# Editing a nanobody against L-rhamnose mutarotase

The target is a bacterial L-rhamnose mutarotase: MIQKAFKMKLFEGKEEEYKKRHNEIWPDLVKELKSHGTSKYLIFYDKDTNILFSYIEMENEELWDEIAETDACKKWWAFMKDIMETNPDNSPISVELSNVFNLK

The starting nanobody, numbered sequentially along its chain: QVQLVESGGGLVQAGGSLRLSCAASGFTFSIIAMRWYRQAPGKEREWVAAIIWSNGSTYYADSVKGRFTISRDNAKNTVYLQMNSLKPEDTAVYYCNVYVKDSSGKRARYWGQGTQVTVSA

In silico complex, binder last:
Amino acid sequence: MIQKAFKMKLFEGKEEEYKKRHNEIWPDLVKELKSHGTSKYLIFYDKDTNILFSYIEMENEELWDEIAETDACKKWWAFMKDIMETNPDNSPISVELSNVFNLK
Amino acid sequence: QVQLVESGGGLVQAGGSLRLSCAASGFTFSIIAMRWYRQAPGKEREWVAAIIWSNGSTYYADSVKGRFTISRDNAKNTVYLQMNSLKPEDTAVYYCNVYVKDSSGKRARYWGQGTQVTVSA
């Protein structure tokens, strides 16, 4: 099981909209996440900085990367871009975080 | 040339069982995952089940969870789909898909030709 964490940036004042969109996450996107071996996906928000922190457990990095090529993911990115910082291809601007401690 | 050959489809009564097989051949790539999809007439193809090749972890669409089981034989590059408690709505052409990586890290997806499953009431 591969564990990764990222930080992303939400536009100020968009926390409730972010929660709402994810509570109504599209079934097609859920199917892509599951069919690509994503077993856990948590997103945390720091309202002081508007930073989103995601924690993801995935079976394989190549499968995770494949999700970005799917229509469901591209449409989801386009849908989300009006409330968060994104790259020109609509993917979230994200920075991978280093794992510095695991308690077994 | 990469080939995927599905087999095991057929006609079965509701409540019955079928076991599908898909054998992958003709490549030097390593398998990342194998998946089953299905397509009913007039509908879009939908994902059914996936198995992660490195560790054997399995994933299922909600509509088949508890009734279908995906499994593999690593030595034969073969994936199986055991379908139990079949319903008329499971009627579809079932497609095998393989996701692979070559030694240079290039990735590719290949599809089989499909096998028909028909579940009569």
């Amino acid at each position: 099981m591969i564990q990764k964490a990222f930080k992303m940036k939400l536009f100020e004042g968009k926390e409730e909209e972010y929660k709402k969109r994810h509570n109504e996450i599209w079934p097609d996107l859920v199917k892509e996440l599951k069919s690509h071996g994503t077993s856990k996906y948590l997103i945390f928000y720091d309202k002081d900085t508007n930073i989103l922190f995601s924690y993801i457990e995935m079976e394989n990095e190549e499968l995770w990367d494949e999700i970005a090529e799917t229509d469901a993911c591209k449409k989801w990115w386009a849908f989300m871009k009006d409330i968060m910082e994104t790259n020109p291809d609509n993917s979230p601007i994200s920075v991978e975080l280093s794992n510095v401690f695991n308690l077994k | 040339q990469v080939q995927l050959v599905e087999s095991g489809g057929g006609l079965v009564q509701a409540g019955g069982s079928l076991r599908l097989s898909c054998a992958a051949s003709g490549f030097t790539f390593s398998i990342i995952a194998m998946r089953w999809y299905r397509q009913a007439p007039g509908k879009e193809r939908e994902w059914v089940a996936a198995i992660i090749w490195s560790n054997g972890s399995t994933y299922y669409a909600d509509s088949v969870k508890g009734r279908f089981t995906i499994s593999r034989d690593n030595a034969k590059n073969t994936v199986y789909l055991q379908m139990n408690s079949l319903k008329p709505e499971d009627t579809a052409v079932y497609y095998c898909n393989v996701y692979v990586k070559d030694s240079s890290g290039k990735r590719a997806r290949y599809w089989g030709q499909g096998t028909q499953v028909t579940v009569s009431a």

All structures here are computed, and each gain or loss in binding reflects how a structure prediction model rates the interface, with nothing measured.

1. What does Y99R do in the binder's CDR3? It brings a large predicted loss. Tyr99 lies against the target's Glu62, Leu63 and Glu66 and hydrogen bonds to the Glu62 backbone, whereas the arginine mutant cannot be placed reliably on the target. A positive charge might seem suited to these glutamates, but the ring's broad surface probably matters more.

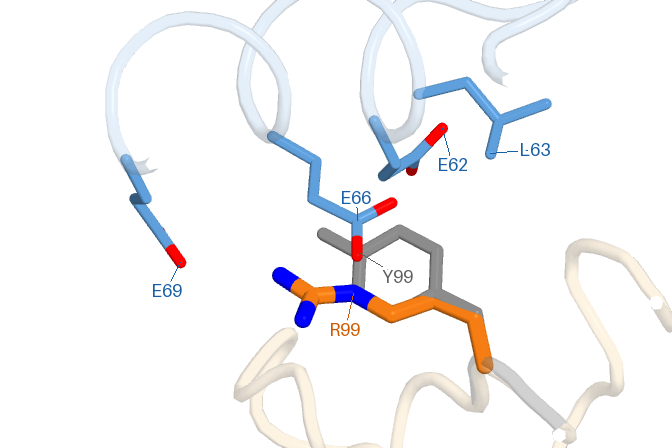
Y99R overlaid on the earlier pose near target Glu62, Leu63, Glu66 and Glu69, with the old side chain gray, the new one orange and target residues blue. Each close-up shows one of several predicted models, with close polar atoms joined by dashes; the text goes by what most predictions agree on, which may be fewer bonds.

2. How does N55S fare in CDR2? Predicted binding is essentially unchanged. Serine hydrogen bonds to the target's Glu59 just as asparagine does, so either small polar side chain seems adequate, although binder Ala33 loses touch with target Leu63. The working design keeps Asn55.

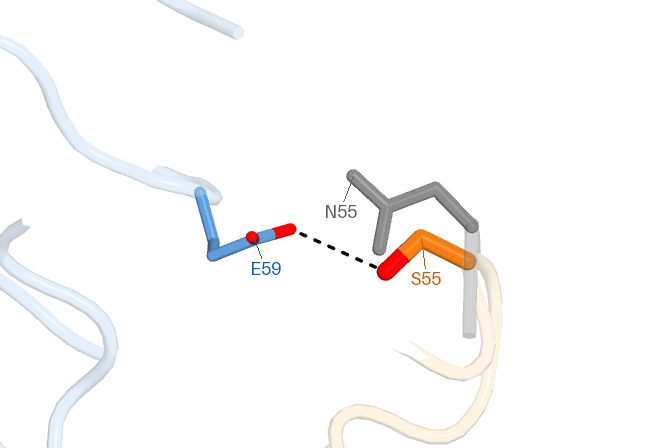
N55S beside target Glu59.

3. What happens when Y59F removes a hydroxyl from CDR2? The result is a predicted gain, and this mutant becomes the working design. Tyr59 touches the target's Lys34, Gly37, Ser39 and Glu59 and hydrogen bonds to Glu59. Phenylalanine gives up that bond and sits against Ser35, His36, Gly37, Glu59 and Leu63. Shedding the hydroxyl may let the ring settle toward the hydrophobic leucine, though neighboring contacts shift too.

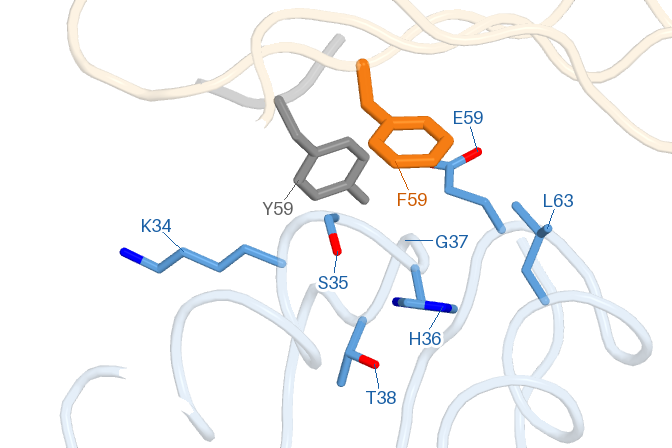
Y59F among target residues including Lys34, Gly37, Glu59 and Leu63.

4. What about R35S in CDR1 together with F59A in CDR2? The pair gives a large predicted loss, with no dependable binding pose. Arg35 hydrogen bonds to the backbone of the target's Ser35, touches Leu63 and forms a salt bridge with Glu66, while Phe59 covers the patch around Gly37. Both side chains shrink at once, so this mutant alone cannot separate their effects.

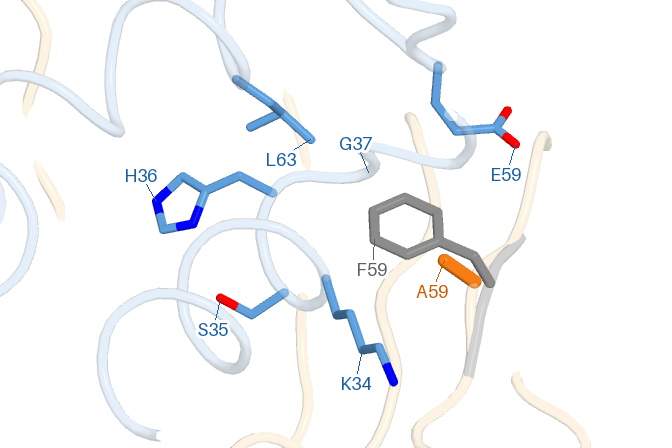
F59A overlaid on the earlier pose near target Ser35, Gly37, Glu59 and Leu63.

5. Where do S57H in CDR2 and R107Y in CDR3 lead? They lead to a predicted gain, and both join the working design. Binder residue 57 only grazes the target's Glu59 before and after. At 107, arginine's salt bridges to target Glu62 and Asp65 give way to a tyrosine that rests against Glu62 and hydrogen bonds to it. That is the more visible change, but neither edit is tested alone.

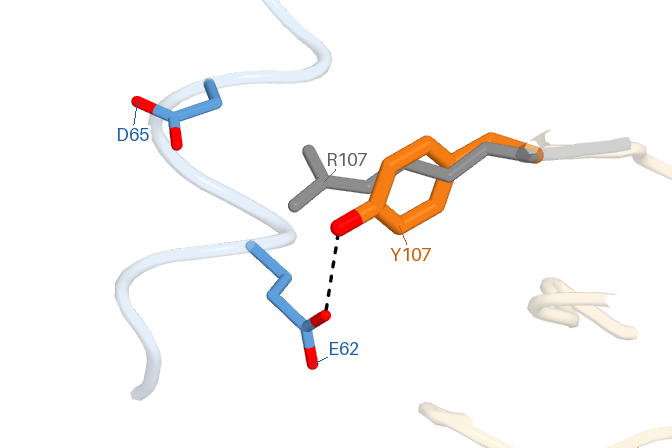
R107Y with target Glu62 and Asp65.

6. What is the effect of R109F in CDR3? The predicted loss is large. Arg109 forms salt bridges with Glu66 and Glu69 on a target helix, while phenylalanine merely brushes Glu66. Binder Ala33 also slips off target Leu63. An uncharged ring cannot pair with these carboxylates, which probably accounts for the drop.

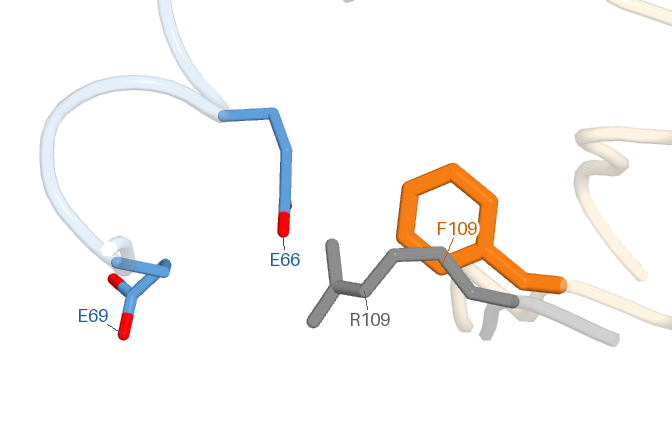
R109F facing target Glu66 and Glu69.

7. How does the interface respond to I32N in CDR1? With a large predicted loss. Asparagine still touches the target's Glu62, as isoleucine does. Elsewhere, binder Tyr99 picks up a hydrogen bond to the Glu62 backbone, and Arg109 loses its salt bridge to target Glu69. Isoleucine's hydrophobic bulk may help seat the loops, but the contacts do not fully explain so big a fall.

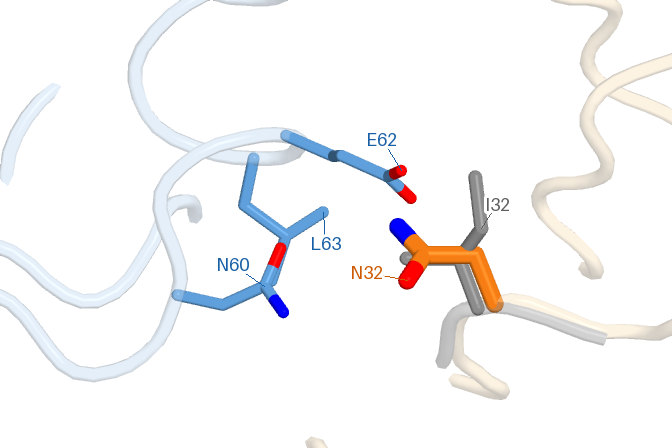
I32N near target Asn60, Glu62 and Leu63.

8. What comes of trimming CDR2 with A50G? A predicted gain, so Gly50 enters the working design. Neither alanine nor glycine makes a lasting contact with the target here, and the only contact change is that binder Phe59 leaves target His36. Extra room or backbone freedom could help, but the contacts offer no explanation.

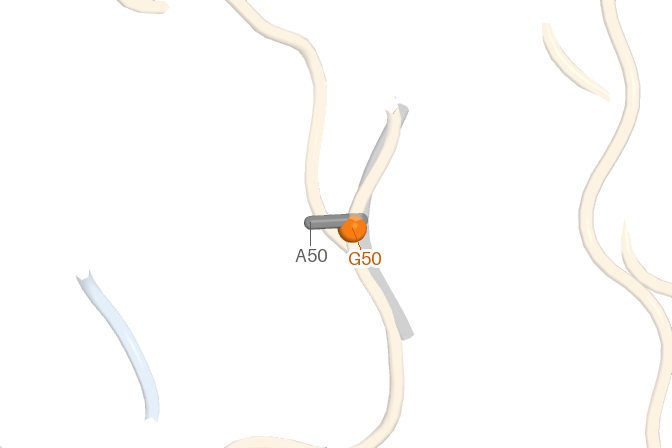
A50G, with no target residue close enough to be drawn.

9. What does F59G do in the same CDR? It causes a large predicted loss and leaves the pose uncertain. In the working design, Phe59 lies against the target's Gly37, Glu59 and Leu63, linking loop residues to a helix. Glycine has no side chain to fill that space, suggesting that the ring is a main support of the interface.

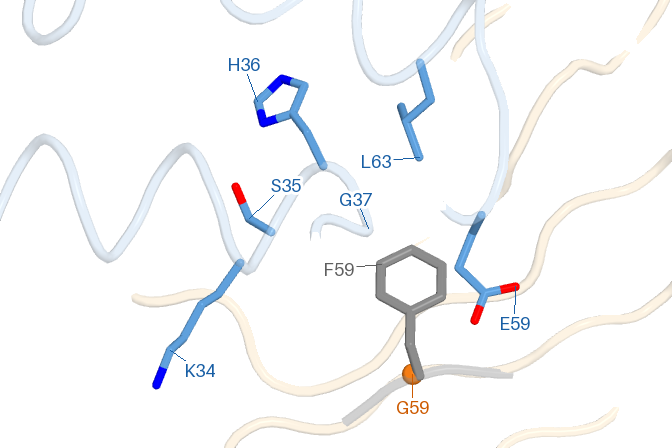
F59G overlaid on the earlier pose near target Gly37, Glu59 and Leu63.

10. And what if the edit there is F59R? This too is a large predicted loss, with no convincing placement on the target. Arginine is big and could in principle pair with the target's Glu59, but it is flexible and charged where phenylalanine offers Gly37 and Leu63 a flat, nonpolar face. Size alone does not appear to be enough.

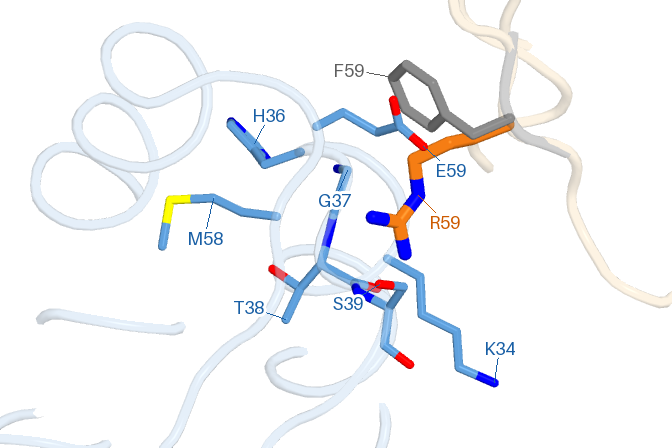
F59R overlaid on the earlier pose near target Lys34, Gly37, Ser39 and Glu59.

11. How does I52Y play out in CDR2? The mutant shows a large predicted loss. Ile52 touches the target's loop residues Glu59 and Asn60. Tyrosine keeps those contacts, reaches Leu63 and hydrogen bonds to the Gly37 backbone. Meanwhile, binder Phe59 loses target Glu59 and Leu63 and touches Ser35 instead. The new ring seems to compete with the existing one, so its added contacts may cost better ones.

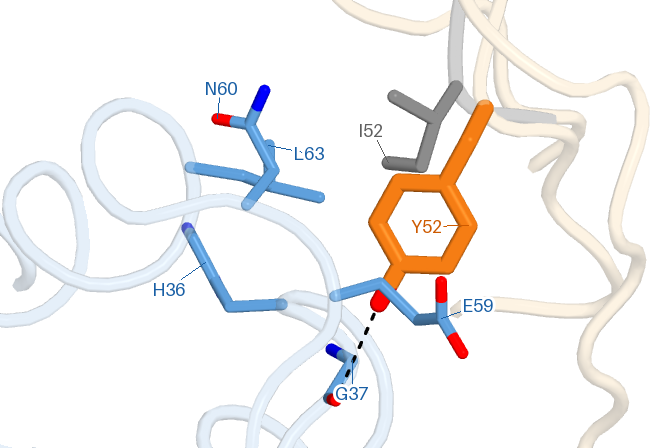
I52Y with target Gly37, Glu59, Asn60 and Leu63.

12. What follows from Y99K and R109T, both in CDR3? A large predicted loss follows. Lys99 keeps tyrosine's contacts with the target's Leu63 and Glu66 and adds a salt bridge to Glu66, but Thr109 hardly reaches Glu66 and lacks arginine's bridges to it and Glu69. Binder Phe59 also loses target Leu63, and Lys101 and Tyr107 lose their polar bonds to target Glu62. Either edit could be responsible, since single edits at both positions have already proved costly.

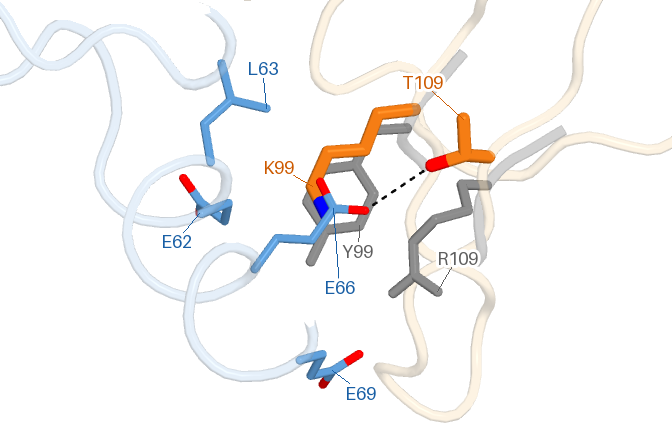
Y99K and R109T along target Glu62, Leu63, Glu66 and Glu69.

13. What do I52M in CDR2 and K101Y in CDR3 do together? They produce a large predicted loss, and no trustworthy pose emerges. Flexible methionine replaces the branched isoleucine beside the target's Glu59 and Asn60, while tyrosine removes the charge behind Lys101's salt bridge to target Glu62. Both changes could plausibly hurt, and their shares are unknown.

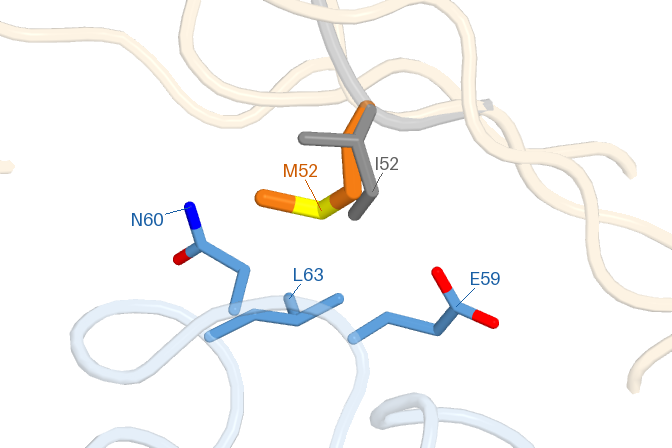
I52M overlaid on the earlier pose near target Glu59, Asn60 and Leu63.

14. How does R35S behave on its own in CDR1? Predicted binding holds about level, and the working design keeps Arg35. Serine gives up the hydrogen bond to the target's Ser35 backbone and the salt bridge to Glu66, making no stable contact in return, and binder Phe59 loses target Leu63. Arginine's bonds thus look dispensable. This points to F59A as the likelier problem in mutant 4, although the working design has changed since.

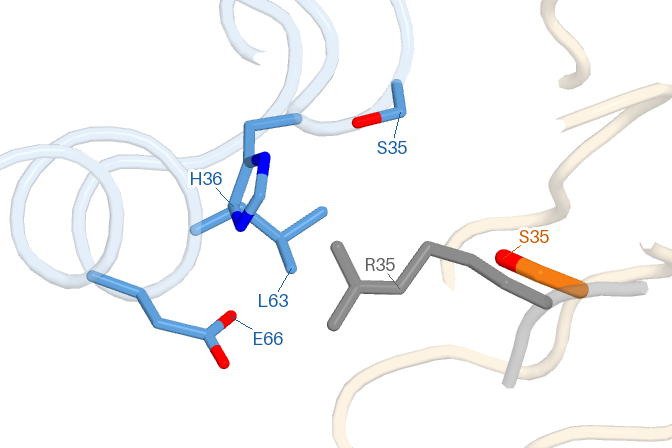
R35S near target Ser35, His36, Leu63 and Glu66.

15. What about A33I in CDR1 with Y107D in CDR3? The combination yields a large predicted loss and no settled pose. Ala33 already touches the target's Leu63, so isoleucine may be too bulky. Aspartate puts a negative charge where Tyr107 hydrogen bonds to target Glu62, inviting repulsion. Neither explanation is tested separately.

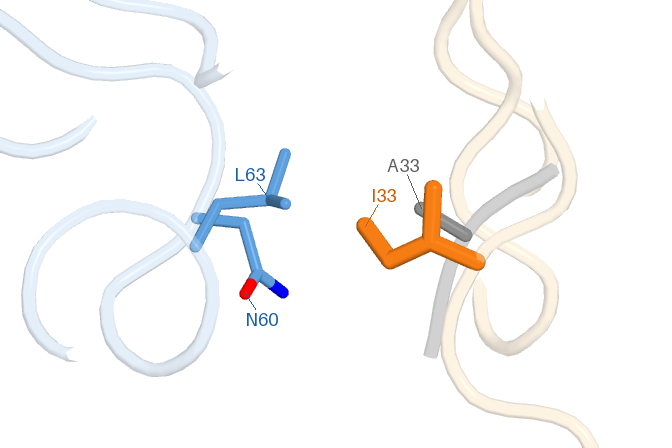
A33I near target Asn60 and Leu63.

16. What happens with F59Y in CDR2 and Y107K in CDR3? There is a predicted loss, though a more moderate one. Tyr59 keeps the ring's contacts with the target's Gly37, Glu59 and Leu63 and adds a hydrogen bond to the Ser35 backbone. Lys107 scarcely meets target Glu62, losing tyrosine's packing and hydrogen bond despite its complementary charge. Both edits may contribute, as mutant 3 favors phenylalanine over tyrosine at 59.

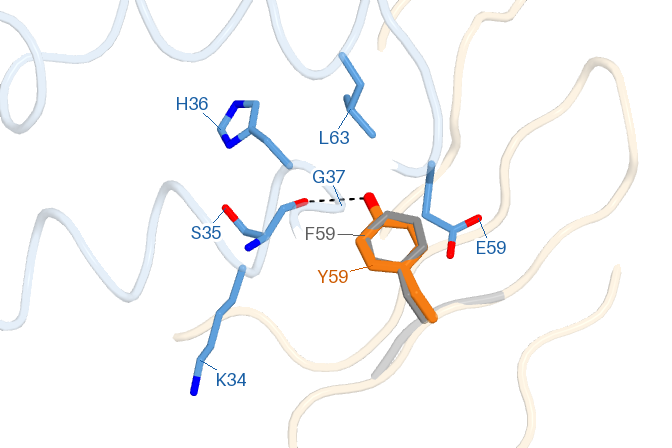
F59Y among target Ser35, Gly37, Glu59 and Leu63.

The best design overall is mutant 8, which carries A50G, S57H, Y59F and R107Y. It shows a large predicted gain over the start, and its interface is modelled with confidence.

Its sequence is: QVQLVESGGGLVQAGGSLRLSCAASGFTFSIIAMRWYRQAPGKEREWVAGIIWSNGHTFYADSVKGRFTISRDNAKNTVYLQMNSLKPEDTAVYYCNVYVKDSSGKYARYWGQGTQVTVSA

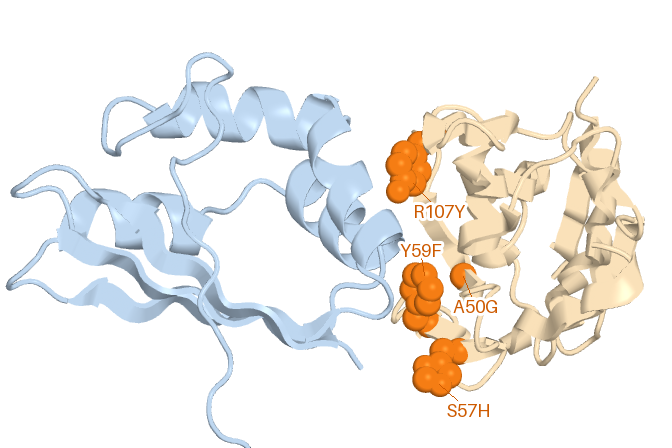
The final complex, with the target pale blue, the binder pale orange and side chains that differ from the start as orange spheres.

What does this target want from a binder? The predictions favor nonpolar packing around its Leu63, with charged and polar partners for the nearby glutamates. On the binder, that means phenylalanine at 59 against target Gly37, Glu59 and Leu63, tyrosine at 99 over Leu63 and Glu66, and arginine at 109 for Glu66 and Glu69. Isoleucine is preferred at 32 and 52, and glycine at 50 helps for reasons that remain unclear.

Tyr107 and Lys101 at target Glu62, Ala33 at target Leu63, and His57 are worth keeping, though their evidence comes only from paired edits. Binder positions 35 and 55 each tolerate serine.

The predictions argue against shrinking or charging binder residue 59, crowding it with a ring at 52, putting asparagine at 32 or removing the charge at 109. They also warn against trading a well-seated ring for a positive side chain simply because the target surface is acidic.